A tyrosine on a strand of the alphaproteobacterial chaperone NapD is the landmark of the site considered here, where two helices of a 63-residue minibinder meet the target. Nothing is measured in the laboratory: all structures and effects on binding are computed.

Target sequence: MNSSVHIASLVVQCRPEKLGQVQTAIAAEPGTEIHAADPAGKLVVVVETATEGAITDLSFRLGHTDGVLSCNLVYHAVDDGEAAPFQGSSA

Starting binder: RELFEILEDGGKRSVAFLGIVYFRLENGDTDKEEILDELLDVIENSKDPAFKKAAKRIYEKFA

Modelled complex:
């Protein structure tokens, strides 16, 4: 199996009074982790997905979540398991 | 310390590191100079050109 893993960090700005709701919405998203949050309503979200499109979809959904002012992609990496040996099953 | 460990791992930890660095720099943390110094260490020590490019972009934005 030749799957890649897409990993992205997003910075989400939300209204401070909505921080709890926004954290709950982020936690409900598959493959997400909240790595930082502050009372002013800024969060660092890391997401691990099977596709790049899932990152775009998540960013869109978070940007349209009640209380979210912005959702910005900071960095996107693809982890294809290069630390592992070749998938030599076809040999 | 722990940030340096994250920097050397690549992948998810590298992504999380850049997100946290951006977050702290945008918040105007009093550790700005220390964070920027850590970015320079990351840029010099990373083996991933895409990560180095992203780290340089953040450094230039806040330096």
């Amino acid at each position: 199996m030749n799957s890649s893993v897409h990993i992205a960090s997003l910075v989400v700005q939300c209204r401070p009074e909505k921080l709890g709701q926004v954290q709950t919405a982020i936690a409900a998203e598959p493959g997400t982790e909240i790595h930082a949050a502050d009372p002013a309503g800024k969060l660092v979200v890391v997401v691990e997905t099977a596709t790049e499109g899932a990152i775009t979809d998540l960013s869109f959904r978070l940007g349209h979540t009640d209380g979210v002012l912005s959702c910005n992609l900071v960095y996107h990496a693809v982890d294809d398991g290069e630390a592992a040996p070749f998938q030599g099953s076809s040999a | 310390r722990e940030l340096f460990e994250i920097l050397e791992d690549g992948g998810k930890r590298s992504v999380a590191f850049l997100g946290i660095v951006y977050f702290r720099l945008e918040n105007g943390d009093t550790d700005k100079e220390e964070i920027l110094d850590e970015l320079l260490d990351v840029i010099e020590n990373s083996k991933d050109p895409a990560f180095k490019k992203a780290a340089k972009r953040i450094y230039e934005k806040f330096a």

That tyrosine, target Y75, touches V15 and L18 of binder helix 1 and F51 and A54 of helix 3. Helix 1 also spans the neighbouring strands, pairing K12 with target E33 and E48, and E26 with target K42. Each trial alters the working design, the best binder up to that point.

## Trial 1: S14V

S14 in helix 1 only grazes target Y75. According to the prediction, the S14V variant binds worse than the starting design, which is retained. No reliable pose emerges, so any reason is tentative: a β-branched side chain may crowd this spot or weaken the helix.

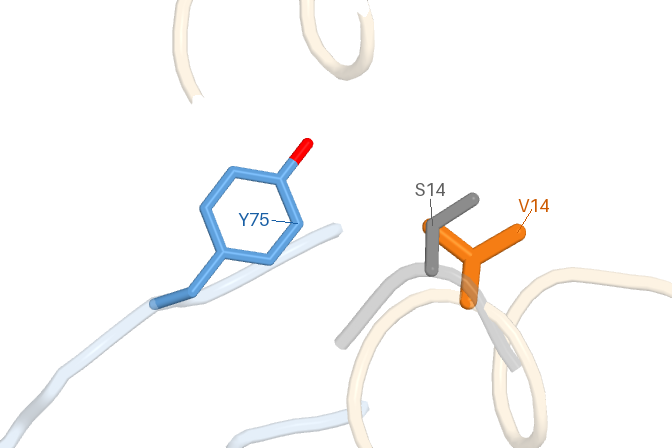
S14V beside target Y75, with the old side chain in gray, the new one in orange and target residues in blue. The close-ups each come from a single predicted structure, whose polar contacts are dashed; the description keeps to bonds found in a majority of the models.

## Trial 2: K12R

K12 in helix 1 rests on target I7 and V46 and forms salt bridges with E33 and E48. The K12R variant's affinity is estimated to be close to that of the working design, so lysine stays. Arginine touches target I7 and pairs with E48, and the conserved charge probably makes the exchange tolerable.

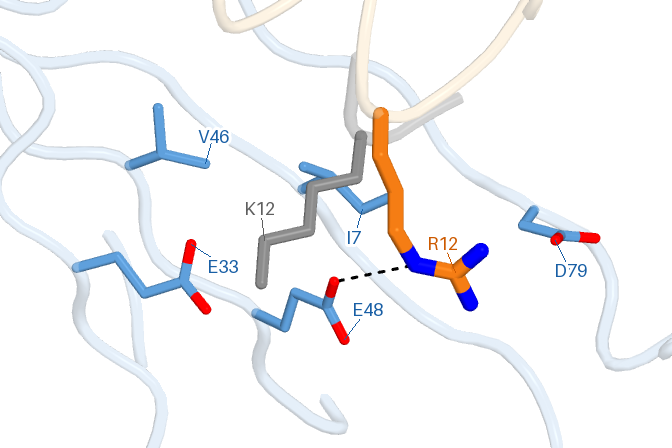
K12R with target I7, E33, V46, E48 and D79.

## Trial 3: L18Y

L18 in helix 1 lies against target Y75. The binder with L18Y is expected to bind less avidly than the working design and is set aside. Its placement is uncertain, but a larger, rigid ring may not fit where leucine meets the target's tyrosine.

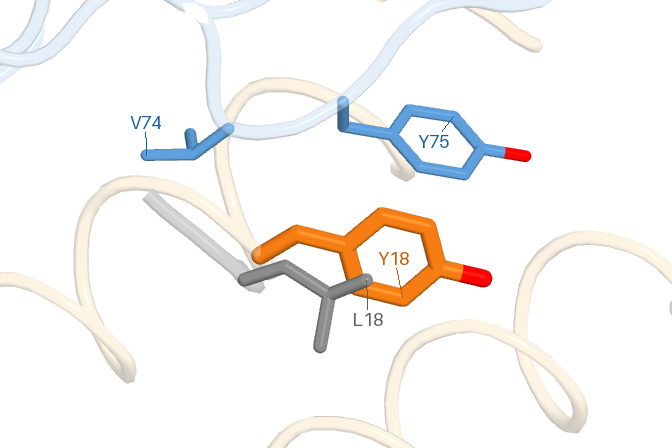
L18Y with target V74 and Y75.

## Trial 4: L18S/I20L/E26Q

Along helix 1, L18 contacts target Y75, I20 brushes H35 and V44, and E26 forms a salt bridge with K42. The prediction has L18S/I20L/E26Q binding worse than the working design, which stands. No dependable pose is found. Losing the hydrophobic contact at 18 or the charge at 26 could be responsible, but the changes are not separated.

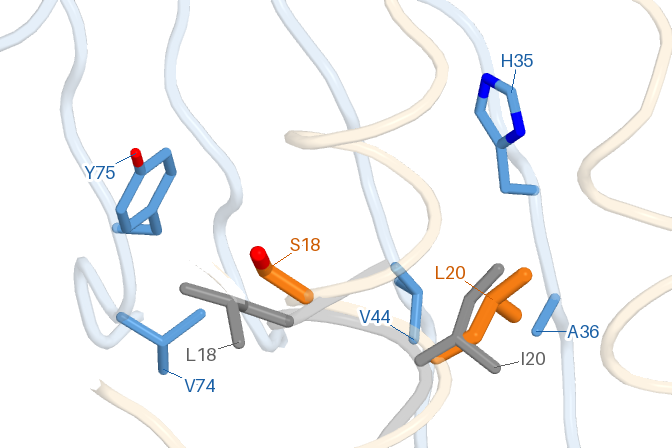
L18S and I20L with target H35, A36, V44, V74 and Y75.

## Trial 5: A50W

A50 in helix 3 makes marginal contact with target Y75. Estimated affinity is lower for A50W than for the working design, and alanine remains. The variant cannot be placed with confidence; tryptophan is plausibly too bulky for this edge of the interface.

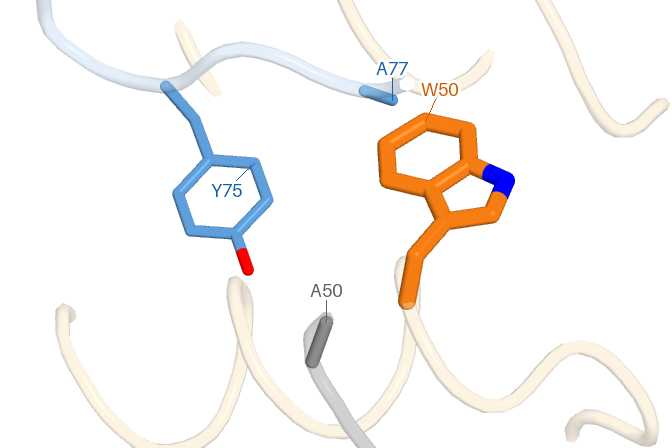
A50W with target Y75 and A77.

## Trial 6: V15A

V15 in helix 1 sits against target I7, A8, S9 and Y75, with a backbone hydrogen bond to S9. The binder with V15A is predicted to bind more avidly and becomes the working design.

A15 keeps the hydrogen bond and touches target V46 and Y75. Elsewhere, binder S14 settles against target Y75 and binder I58 against V74. The smaller, helix-favoring residue probably lets the binder seat more closely on the strands.

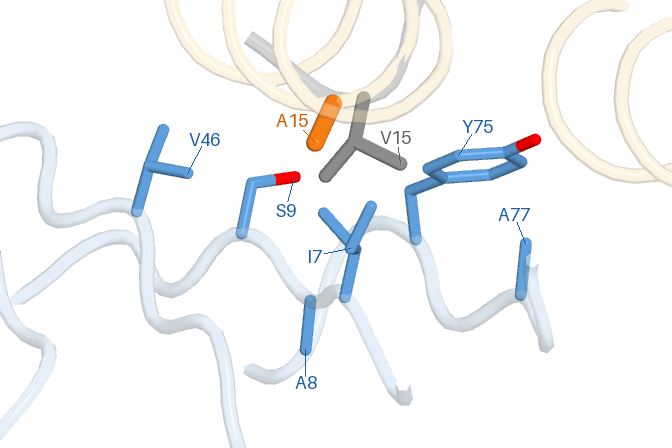
V15A with target I7, A8, S9, V46, Y75 and A77.

## Trial 7: K12R/A16I/Y22V

In helix 1, K12 now touches target I7 and E48 and pairs with E33 and E48, A16 meets H35, and Y22 covers V11 and V74. According to the prediction, K12R/A16I/Y22V binds better than the working design, and all three changes are carried forward.

The new residues keep essentially the same partners. Binder A15 and I58 lose their contacts with target V46 and V74, respectively, and binder N27 loses its hydrogen bond to K42. Isoleucine may cover target H35 more fully, or valine may fit the nonpolar patch more neatly, but no single change can be credited.

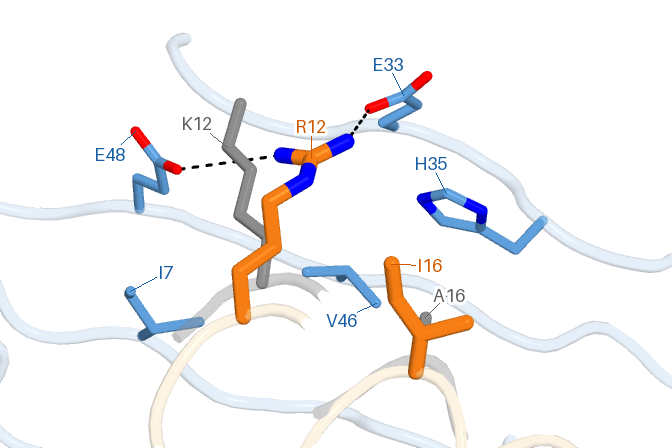
K12R and A16I with target I7, E33, H35, V46 and E48.

## Trial 8: T30P

T30 lies in the loop after helix 1 and has no persistent target contact. The T30P variant's affinity is estimated to be higher than that of the working design, so the change is adopted. Proline also stays clear of the target, and contacts do not explain the gain. Its restricted backbone may stiffen the loop in a useful shape.

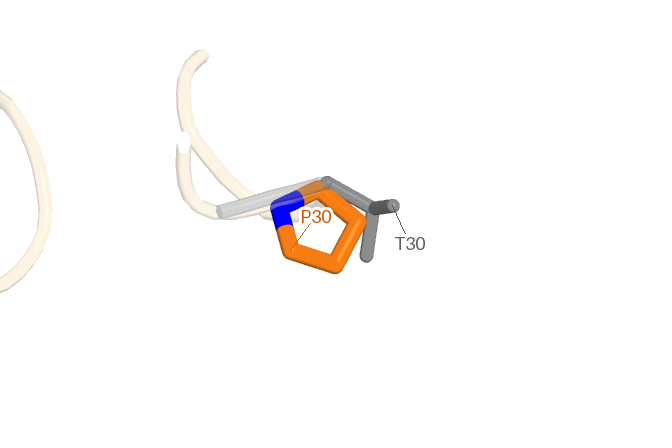
T30P, with no target residue near enough to be drawn.

## Trial 9: R12K

Binder R12 touches target I7 and forms salt bridges with E33 and E48. With R12K, the binder is expected to bind about as avidly as the working design, which keeps arginine. Lysine retains target I7 and the E33 bridge. Either cation appears adequate, suggesting that the gain in trial 7 owes more to position 16, position 22 or both.

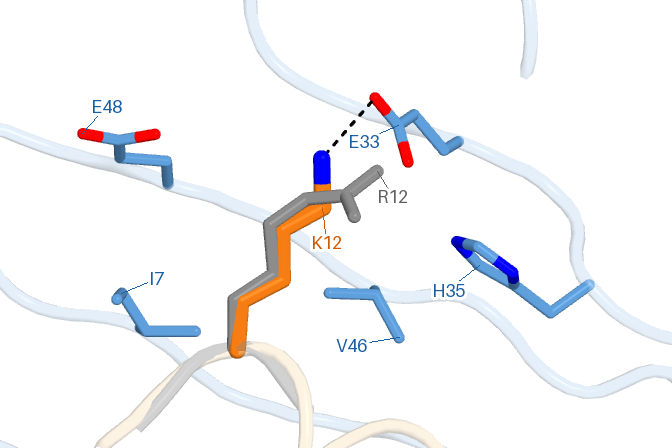
R12K with target I7, E33, H35, V46 and E48.

## Trial 10: R1S/G11K

R1, at the binder's N terminus, has no lasting target contact, while G11 in helix 1 skims target I7, Y75 and A77. The R1S/G11K variant is predicted to bind better and replaces the working design.

S1 remains off the interface. K11 lies along target A77, V78 and D79, and binder R12 no longer rests on I7. Replacing glycine may help by adding contact surface and limiting backbone freedom, although a contribution from R1S cannot be excluded.

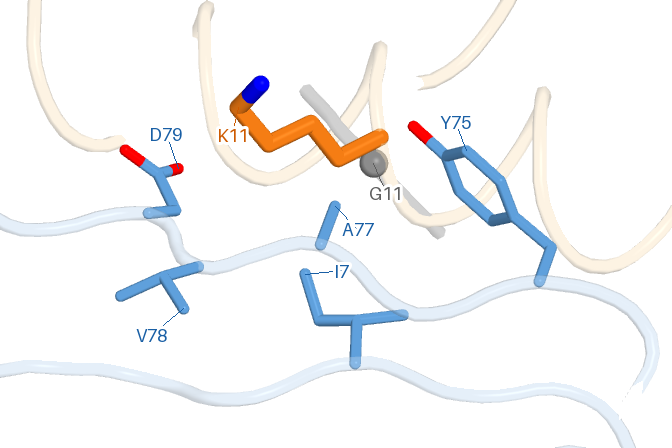
G11K with target I7, Y75, A77, V78 and D79.

## Trial 11: K56R

K56 in helix 3 does not steadily engage the target. The estimated affinity of K56R is near that of the working design, and the change is not kept. Arginine finds no partner either, consistent with a conservative exchange outside the interface.

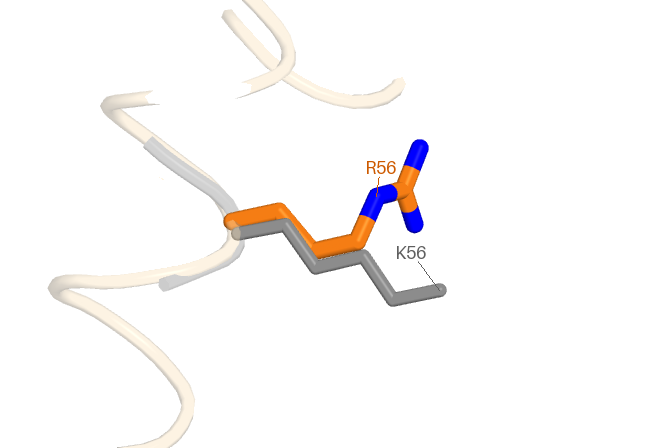
K56R, with no target residue within drawing range.

## Trial 12: F4Y

F4, early in helix 1, has no regular partner on the target. According to the prediction, F4Y binds much like the working design, so phenylalanine stays. The added hydroxyl picks up no stable contact, which likely accounts for the lack of effect.

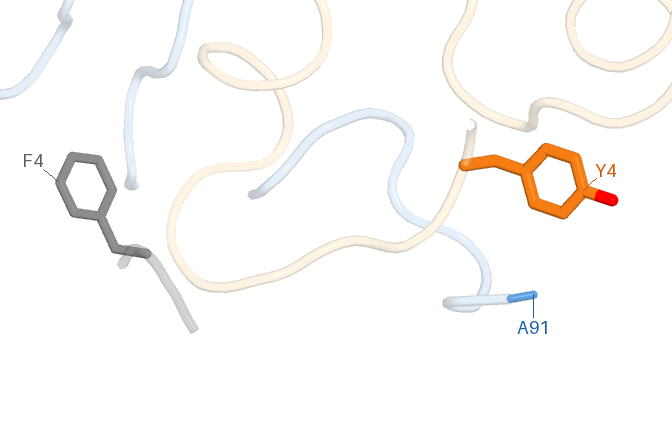
F4Y with target A91, the old binder superposed on the new pose.

## Trial 13: S14A/A50V

S14 in helix 1 now rests on target Y75, and A50 in helix 3 lightly touches Y75 and H76. The affinity of S14A/A50V is estimated to be similar to that of the working design, and neither change is retained.

Both new residues contact target Y75. Set beside S14V and A50W, this suggests that modest side chains are tolerated here, whereas branching at 14 or great bulk at 50 is not, though those trials use an earlier design.

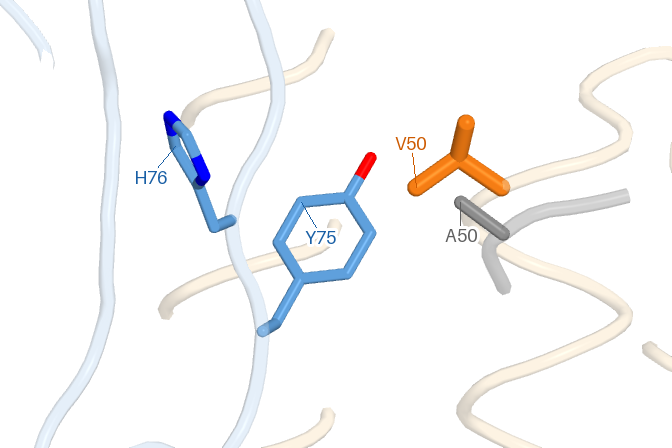
A50V with target Y75 and H76.

## Trial 14: A50V/R57Q

In helix 3, A50 sits at the fringe of target Y75 and H76, and R57 donates a hydrogen bond to the backbone of V74. The binder with A50V/R57Q is expected to bind about as avidly as the working design, which is unchanged. V50 leans on target Y75, while Q57 has no steady contact. The gain and loss may cancel, or both may be minor.

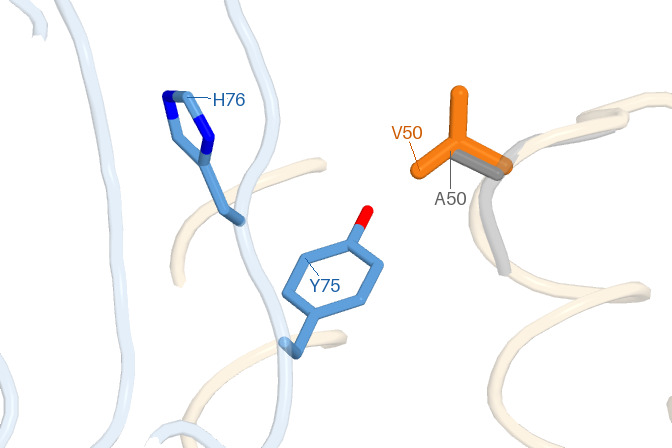
A50V beside target Y75 and H76.

## Trial 15: I58Y

I58 in helix 3 just reaches target V74. The prediction puts I58Y roughly level with the working design, and isoleucine is kept.

Y58 contacts target V74 and hydrogen bonds to its backbone, and binder F51 gains a backbone hydrogen bond to Y75. However, binder K11 loses target V78, A15 loses Y75, and R57 loses its bond to V74. The tyrosine seems to trade one set of interactions for another.

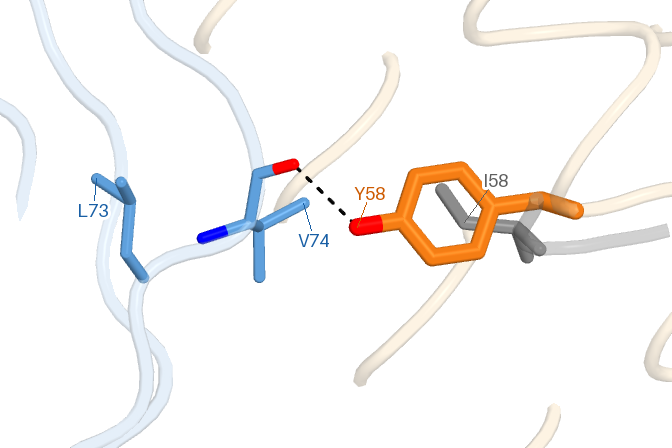
I58Y with target L73 and V74.

## Trial 16: K11P

Binder K11 extends over target A77, V78 and D79. The K11P variant's affinity is estimated to be close to that of the working design, so lysine remains. Proline contacts only target D79, implying that lysine's reach and charge are dispensable. Any benefit at this position may come simply from having something other than glycine.

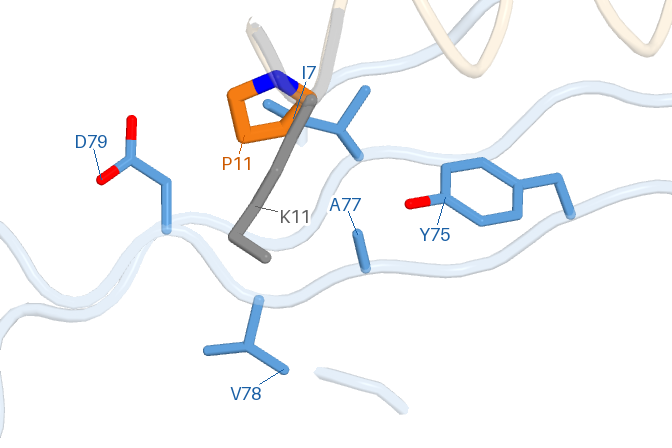
K11P with target I7, Y75, A77, V78 and D79.

## Trial 17: E8K/K11A/I20L

In helix 1, E8 has no stable target contact, K11 touches target A77, V78 and D79, and I20 rests on V44. The binder with E8K/K11A/I20L is predicted to bind about as avidly as the working design and is not adopted.

K8 touches target V5, pairs with E48 and makes a backbone hydrogen bond to D79. A11 meets target I7, and L20 keeps V44. Binder R12 loses its E48 salt bridge and F23 its contact with target A37, so the new lysine may merely take over an existing charge pair.

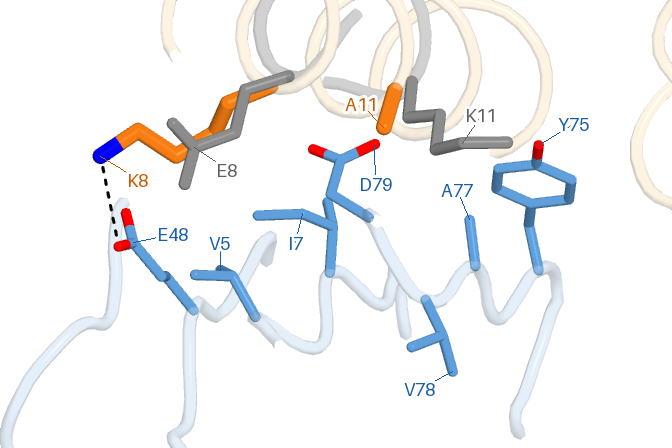
E8K and K11A with target V5, I7, E48, Y75, A77, V78 and D79.

## Trial 18: E8L

Binder E8, still without a steady partner, becomes leucine. According to the prediction, E8L binds no differently from the working design, which keeps glutamate. L8 touches target V5, I7 and D79 and forms a backbone hydrogen bond to D79. These peripheral contacts may be too exposed to add much.

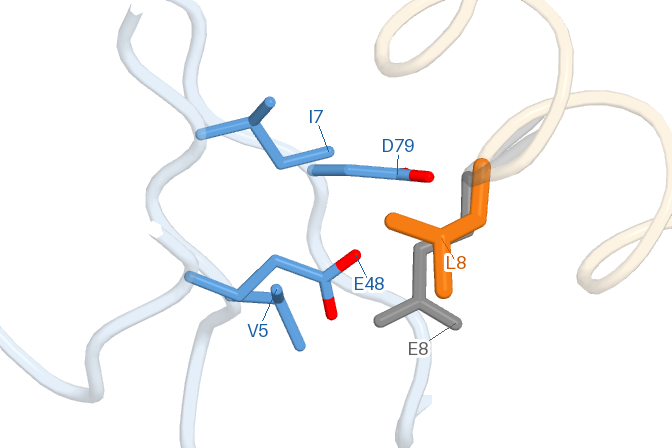
E8L with target V5, I7, E48 and D79.

## The final design

The best design overall comes from trial 10 and carries R1S/G11K/K12R/V15A/A16I/Y22V/T30P. It is predicted to bind far better than the starting binder, and its interface is modelled with confidence.

Final binder: SELFEILEDGKRRSAIFLGIVVFRLENGDPDKEEILDELLDVIENSKDPAFKKAAKRIYEKFA

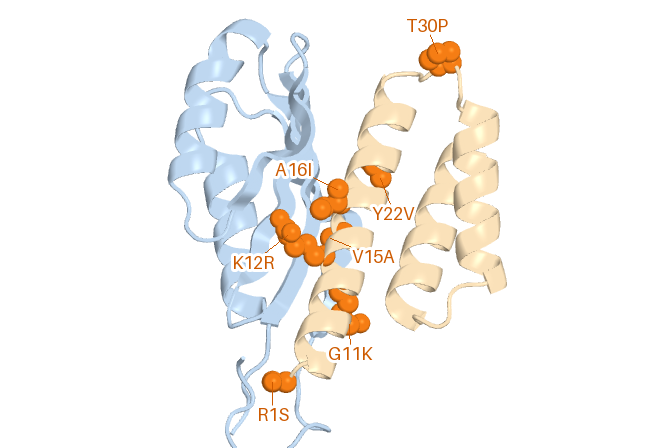
The whole final complex, with the target in pale blue, the binder in pale orange and side chains that differ from the start as orange spheres.

## What the target wants

The predictions favor a close, largely nonpolar fit around target Y75, supplied by binder S14, A15, L18, F51 and A54, with a hydrogen bond from binder D48. The clearest interface preference is for alanine over valine at 15, where the binder makes a backbone hydrogen bond to target S9. Further along helix 1, the favored design places hydrophobic side chains on the strands: I16 on target H35, I20 on V44, V22 on V11 and V74, and F23 across A36, A37, D38, K42 and V44.

Complementary polar residues flank this patch. Lysine or arginine at binder position 12 faces target E33 and E48, while binder E26 and N27 engage target K42 and D38. The predictions also favor proline at loop position 30 and, less certainly, a residue other than glycine at 11.

Changes to avoid, as judged in the starting design, cluster around target Y75: valine at 14, tyrosine at 18 and tryptophan at 50, along with the combination L18S/I20L/E26Q. Extra contacts at the rim, from binder positions 8 or 58, bring no predicted gain.